# Side-chain replacements in a minibinder against a Gilliamella CdiI protein

The target is the CdiI C-terminal domain-containing protein from Gilliamella.

Target sequence: MIELTDITNTINFQFAIVGYEFPDSKDNWCLLKVIVQQNNNRFEKTDPALEIADLHTLYNWFDDLSKSRLPSHAELWFTEPCFSLAFIASKNQKVTISIKLSGELKPDFCFDDPYELHNDGTIVFQLAESNFIAILENLKQWIEKYPPRK

Starting binder, the first template: SELDREFESLTRSDGMSPEEQKDVVFDLLRVATDLFAEYRGRMSLRDVAEAAEMIRNIRKALRAAKPGDYKAIFRMVEDLIRFIQRAAAKN

Modelled complex:
């Protein structure tokens, strides 16, 4: 699991690739598991939100950001619209991004968000070097574990 | 022509087993999703959202599919391909 705490240190977000959607076929959709926690509220859901090729796109996007390079697109969105990411800013060796969870992956509770930073399933993260190391290592392991099938 | 040939194979009385029909549907779905990726830059945001919903509905049908369902799912994938082509042609 990749584990991130939001910019206010009140929301814990975890995600992992946990399998193929159709393990007995040549299909290349994969299962994304998300866990979102704040206070006594917890949401957990697994959804076939990503294709295998999207893992490579995610890797390259985070890799560029980790190296202080601007990715080719500030926003990443995929065929399934339930999981998307946006680059917000880079300052003081930290990168601010948002992750939007919608549809099947939208948490079933409202965030306690007194600063109005997290609207409608959007969570803002400030990522440091240790976060990028963990993100890239997990993405690399999932890419290796879930190769494209023909 | 390939779509027509595959559809005729599915509709013949001496045609494919359910497993073969399933493979044909997954092959066609891959064609459709590749086409979507290629054409989405020429589609309106509304049409992109509709195509994504159609893809999600096809995959829901595949998860719940029984041996007799694959012909209907194949038609759903055909409809998706036609939708993408028409949506991209508007621009």
């Amino acid at each position: 699991m990749i584990e991130l705490t939001d910019i206010t240190n009140t929301i814990n977000f975890q995600f992992a690739i946990v399998g193929y959607e159709f393990p007995d076929s040549k299909d290349n959709w994969c299962l994304l598991k998300v866990i979102v926690q704040q206070n006594n509220n917890r949401f957990e859901k697994t959804d076939p939100a990503l294709e295998i090729a999207d893992l490579h796109t995610l890797y390259n996007w985070f890799d560029d950001l980790s190296k202080s390079r601007l990715p080719s697109h500030a926003e990443l969105w995929f065929t399934e619209p339930c999981f998307s990411l946006a680059f917000i800013a880079s300052k003081n060796q930290k990168v601010t991004i948002s992750i939007k969870l919608s549809g099947e992956l939208k948490p079933d509770f409202c965030f306690d968000d007194p600063y109005e930073l997290h609207n409608d399933g959007t969570i803002v993260f400030q990522l440091a070097e240790s976060n990028f190391i963990a993100i890239l290592e997990n993405l690399k392991q999932w890419i290796e574990k879930y190769p494209p099938r023909k | 022509s390939e779509l027509d040939r595959e559809f005729e194979s599915l509709t013949r009385s001496d045609g494919m087993s359910p497993e073969e029909q399933k493979d044909v549907v997954f092959d066609l779905l891959r064609v459709a999703t590749d086409l979507f990726a290629e054409y989405r830059g020429r589609m309106s945001l509304r049409d992109v959202a509709e195509a994504a919903e159609m893809i999600r509905n096809i995959r829901k049908a595949l998860r719940a599919a029984k041996p007799g369902d694959y012909k209907a799912i194949f038609r759903m994938v055909e409809d998706l391909i036609r939708f993408i082509q028409r949506a991209a042609a508007k621009n």

All structures and binding outcomes here are computational estimates, and none has been measured.

## 1. Arg56→Phe

Is Arg56→Phe, in the binder's helix 3, good or bad for binding?

Result: Bad, by prediction. Arg56 forms salt bridges with the target's Asp47 and Glu80. Phenylalanine has no charge to offer these carboxylates, which may explain why the mutant cannot be placed reliably on the target.

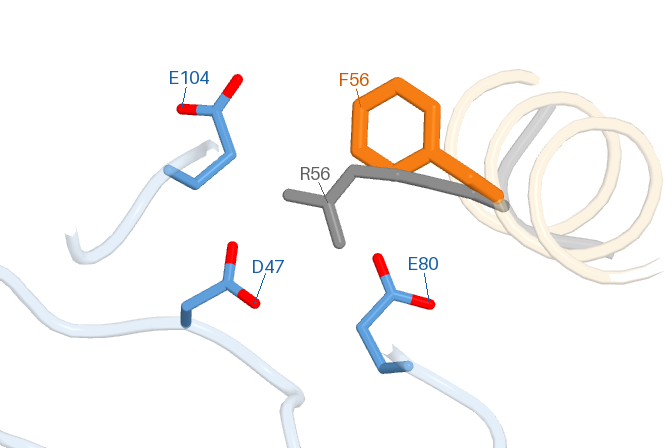
Arg56→Phe, with the old side chain in gray, the new one in orange, and target residues Asp47, Glu80 and Glu104 in blue. Each close-up shows one of several predicted models, with close polar atoms joined by dashes; the text follows the consensus of the predictions, so the two can differ.

## 2. Arg56→Tyr

Does Arg56→Tyr reduce the binder's affinity for the target?

Result: Yes, predicted affinity decreases, and the binding arrangement is again uncertain. Tyrosine adds a hydroxyl that can donate a hydrogen bond, but this seems a poor substitute for arginine's salt bridges to target Asp47 and Glu80. Arg56 stays.

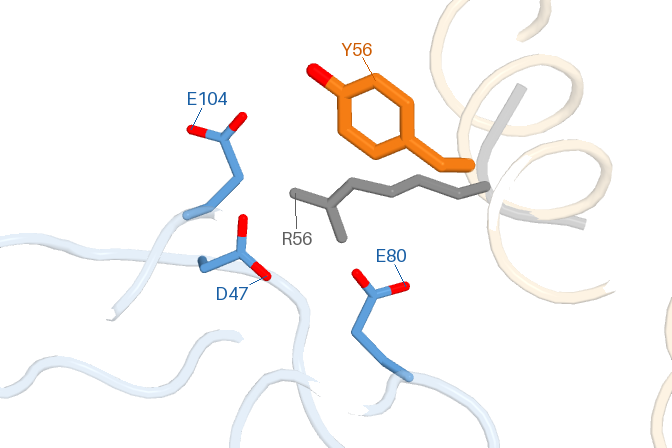
Arg56→Tyr beside target Asp47, Glu80 and Glu104.

## 3. Ala52→Gln

Can Ala52→Gln, in helix 3, be regarded as beneficial for engagement of the target?

Result: Yes, it is predicted to be highly beneficial. Alanine rests against target Pro81. Glutamine keeps that contact and also hydrogen-bonds to the backbone of target Thr79. The gain probably comes from its amide reaching a polar group that a methyl cannot use. This mutant becomes the template.

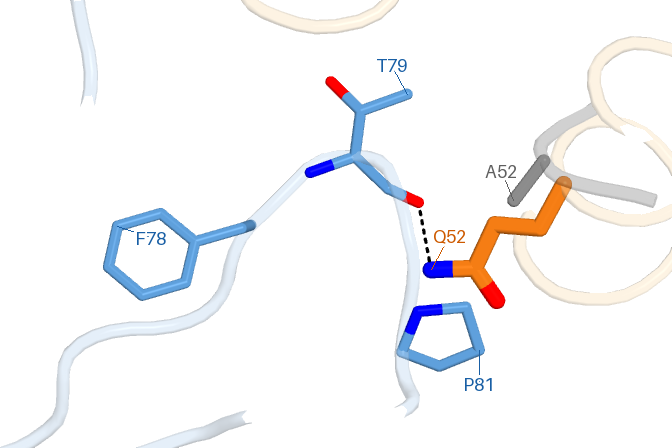
Ala52→Gln with target Phe78, Thr79 and Pro81.

## 4. Phe26→Lys

Good or bad for binding: Phe26→Lys, in the binder's helix 2?

Result: Very bad, in the model. The phenyl ring lies against the target's Phe22, Ser25 and Asp27, whereas the mutant has no dependable bound position. A flexible, charged lysine presumably cannot replace that broad packing surface. The template keeps Phe26.

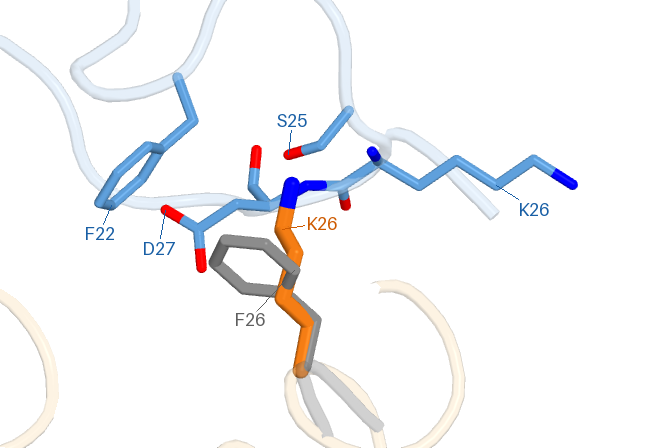
Phe26→Lys, overlaid on the template's pose, with target Phe22, Ser25, Lys26 and Asp27.

## 5. Arg40→Gln

Does Arg40→Gln, in helix 2, lower affinity for the target?

Result: Yes, computed affinity drops sharply. In the template, Arg40 lies against target Trp77 and hydrogen-bonds to the backbone of target Phe78. Glutamine loses the bond and only grazes Trp77, suggesting that it is too short for either job. Arg40 is retained.

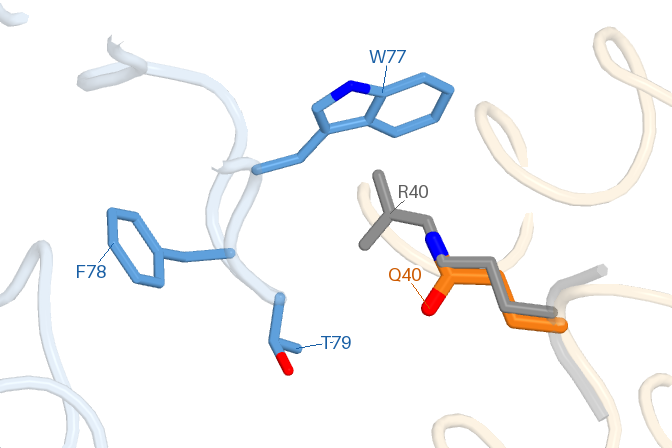
Arg40→Gln near target Trp77, Phe78 and Thr79.

## 6. Arg59→Phe

Can Arg59→Phe, in helix 3, be considered helpful for engaging the target?

Result: No, it is predicted to be severely detrimental. Arg59 forms salt bridges with target Glu21 and Glu80, nestles against target Trp29 and Pro48, and hydrogen-bonds to the Pro48 backbone. With phenylalanine, no convincing complex emerges, probably because a ring can supply packing but none of the polar links. The template is unchanged.

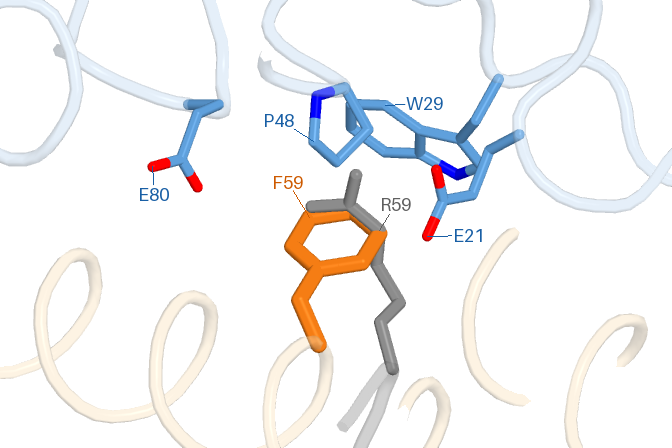
Arg59→Phe among target Glu21, Trp29, Pro48 and Glu80.

## 7. Leu62→Pro

Is Leu62→Pro, in helix 3, good or bad for binding?

Result: Very bad, by prediction. Leucine sits against target Phe22, while proline makes no lasting contact. Binder Arg59 also loses its packing against target Glu80, although binder Asp23 now meets target Lys26. Proline lacks the backbone NH that a helix needs, so distortion may compound the lost hydrophobic contact. Leu62 stays.

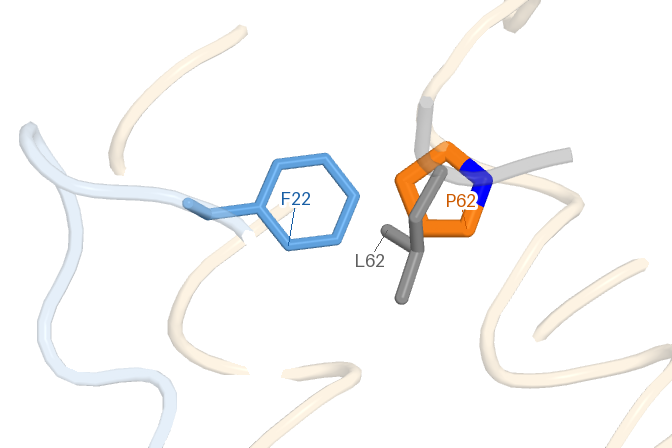
Leu62→Pro with target Phe22.

## 8. Ala37→Lys

Does Ala37→Lys, in helix 2, reduce the binder's affinity?

Result: No, predicted affinity increases. Alanine has no consistent partner on the target, but lysine forms a salt bridge with target Glu51. Its length and positive charge appear to bring another acidic residue into the interface. This mutant, which also carries Gln52, becomes the template.

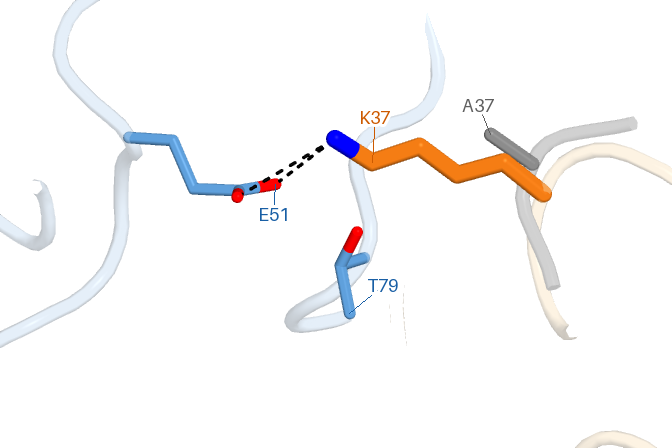
Ala37→Lys with target Glu51 and Thr79.

## 9. Arg30→Gln

Can Arg30→Gln, in helix 2, be regarded as beneficial for target engagement?

Result: No, it is modelled as detrimental. Arginine donates a hydrogen bond to the backbone of target Lys26. Glutamine gives this up and merely brushes target Asn28 and Glu51, which seems too little compensation. Arg30 is kept.

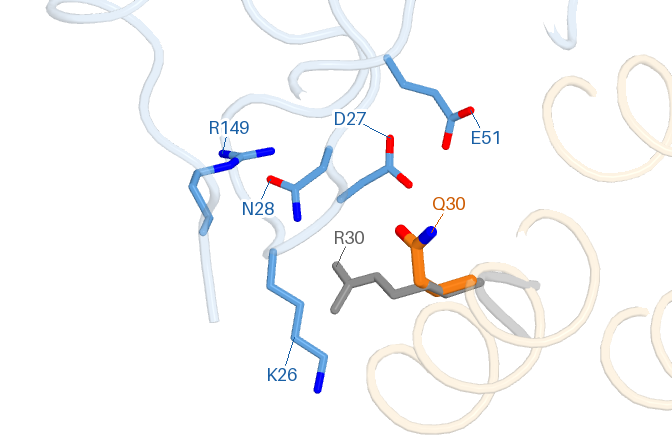
Arg30→Gln with target Lys26, Asp27, Asn28, Glu51 and Arg149.

## 10. Arg12→Phe

Good or bad for binding: Arg12→Phe, in a binder loop?

Result: Good, by prediction. Neither side chain keeps in touch with the target. Elsewhere, binder Asp27 loses its salt bridge to target Lys26, and binder Arg30 loses its hydrogen bond to that residue's backbone. The contacts do not explain the gain. Phe12 joins Lys37 and Gln52 in the template.

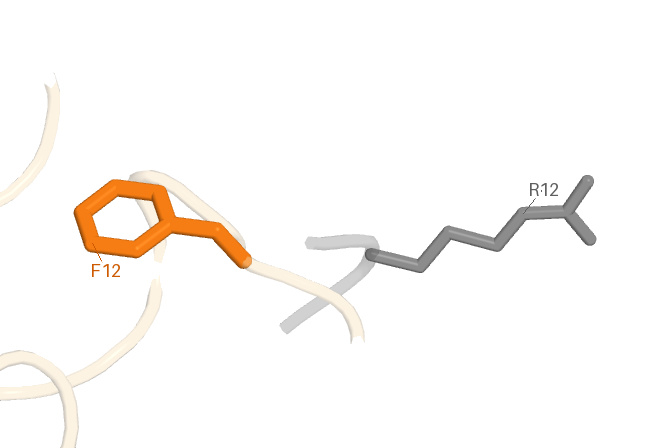
Arg12→Phe, with the previous binder overlaid on the new pose and no target residue near enough to draw.

## 11. Arg59→Lys

Does Arg59→Lys weaken the binder's affinity for the target?

Result: Yes, affinity is expected to decrease. Lysine preserves the salt bridges to target Glu21 and Glu80, the packing against target Trp29 and Pro48, and the backbone hydrogen bond. It loses the packing against Glu80, so arginine's broad, flat guanidinium group may contribute fit as well as charge. Arg59 remains.

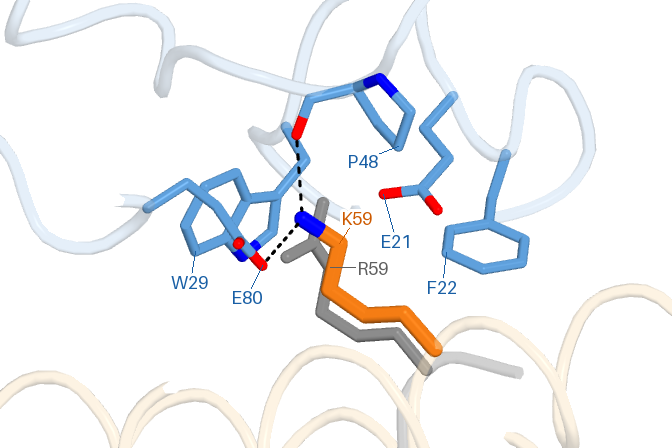
Arg59→Lys among target Glu21, Phe22, Trp29, Pro48 and Glu80.

## 12. Ile55→Tyr

Can Ile55→Tyr, in helix 3, be counted as beneficial for engaging the target?

Result: No, it is predicted to be strongly detrimental. In the template, isoleucine only skims target Trp29, Thr79 and Glu80. Tyrosine presses against Trp29 and Thr79, and binder Asp27 regains its salt bridge to target Lys26. These added contacts do not account for the decline, though the larger ring may crowd the interface. Ile55 stays.

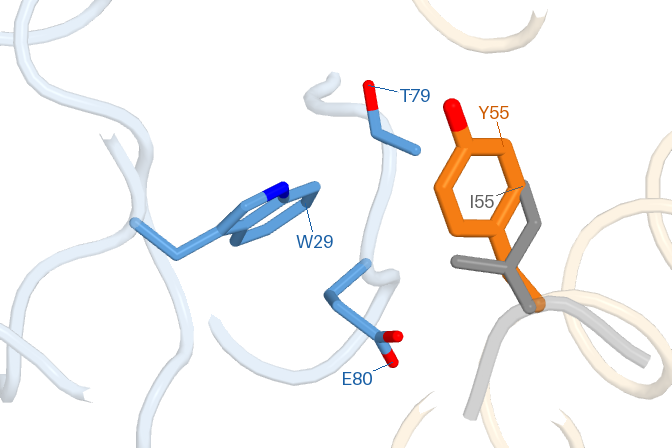
Ile55→Tyr beside target Trp29, Thr79 and Glu80.

## 13. Arg40→Ile

Is Arg40→Ile good or bad for binding?

Result: Bad, in the model. Isoleucine maintains the packing against target Trp77 but cannot hydrogen-bond to the backbone of target Phe78. Together with the larger setback from glutamine, which lost the bond and most of the packing, this suggests that both interactions matter. The template keeps Arg40.

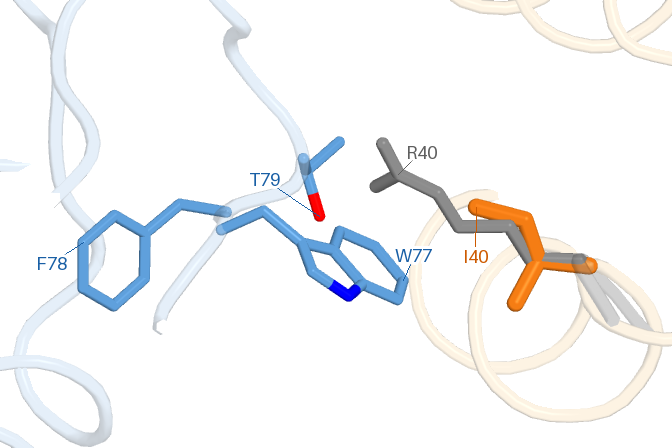
Arg40→Ile near target Trp77, Phe78 and Thr79.

## 14. Arg56→Asn

Does Arg56→Asn reduce affinity for the target?

Result: Yes, predicted affinity falls steeply. The salt bridges to target Asp47 and Glu80 disappear, leaving a faint contact with Glu80. A small polar residue thus falls short, as both aromatic ones do, which points to a need for length and positive charge. Arg56 is retained.

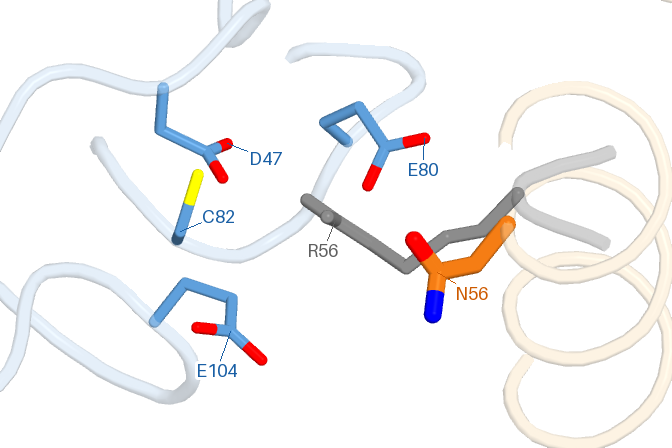
Arg56→Asn with target Asp47, Glu80, Cys82 and Glu104.

## 15. Arg59→Trp

Can Arg59→Trp be regarded as beneficial for engagement of the target?

Result: No, it is computed to be very detrimental. Arginine's network with target Glu21, Trp29, Pro48 and Glu80 gives way to an uncertain binding arrangement. Like phenylalanine, tryptophan is bulky and neutral, and probably ill suited to a site flanked by carboxylates. The template stands.

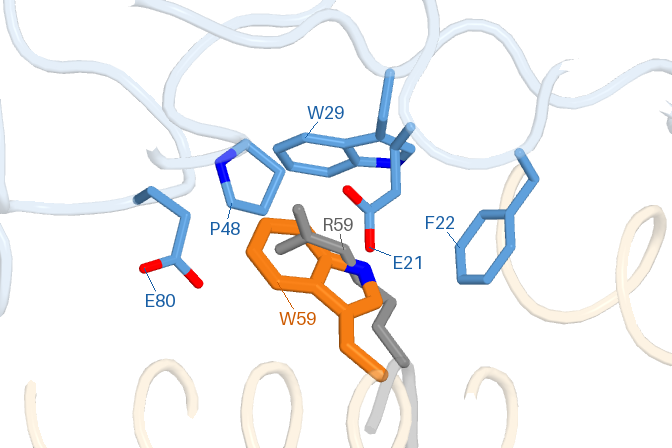
Arg59→Trp among target Glu21, Phe22, Trp29, Pro48 and Glu80.

## 16. Lys37→Leu

Good or bad for binding: Lys37→Leu, in helix 2?

Result: Very bad, by prediction. Leucine trades the salt bridge with target Glu51 for glancing contact with that residue and target Thr79. Since both alanine and leucine rank below lysine, the charge pairing is the likely advantage. Lys37 stays.

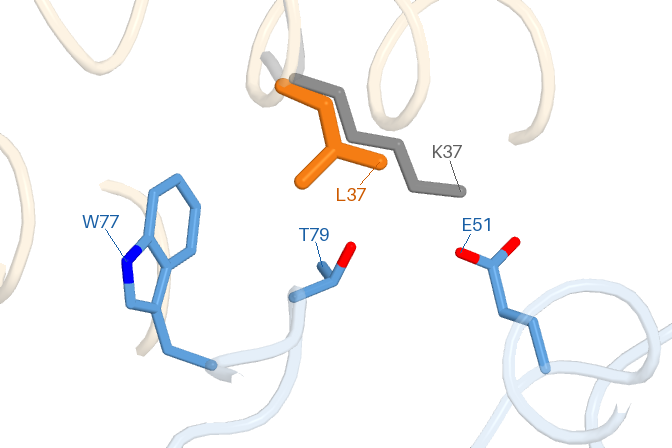
Lys37→Leu with target Glu51, Trp77 and Thr79.

## What the target wants from a binder

The best design in this series is mutant 10, which carries Arg12→Phe, Ala37→Lys and Ala52→Gln. It is predicted to bind far better than the start, and its interface is modelled with confidence.

Its sequence: SELDREFESLTFSDGMSPEEQKDVVFDLLRVATDLFKEYRGRMSLRDVAEAQEMIRNIRKALRAAKPGDYKAIFRMVEDLIRFIQRAAAKN

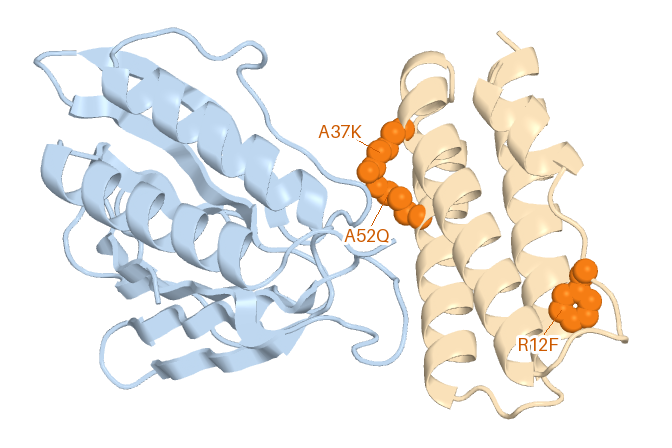
The whole final complex, with the target in pale blue, the binder in pale orange, and side chains that differ from the start as orange spheres.

The predictions favor long, positively charged side chains facing this acidic site, which is built mostly from loops. Binder Lys37 pairs with target Glu51, Arg56 with target Asp47 and Glu80, and Arg59 with target Glu21 and Glu80. They also favor side chains that combine packing with a hydrogen bond to the target's backbone, as binder Arg40, Gln52 and Arg59 do.

Hydrophobic packing is favored around target Phe22, where binder Phe26 and Leu62 sit. Binder Thr33 and Phe36 cover target Thr79, and binder Arg63 meets target Glu21 and Phe22, though no mutant tests these positions. Binder Phe12 is preferred for reasons the contacts do not reveal.

The predictions argue against neutral replacements at binder positions 30, 37, 40, 56 and 59, and against even the conservative lysine at 59. They likewise disfavor lysine in place of the ring at 26, a bulky tyrosine at 55, and a helix-breaking proline at 62.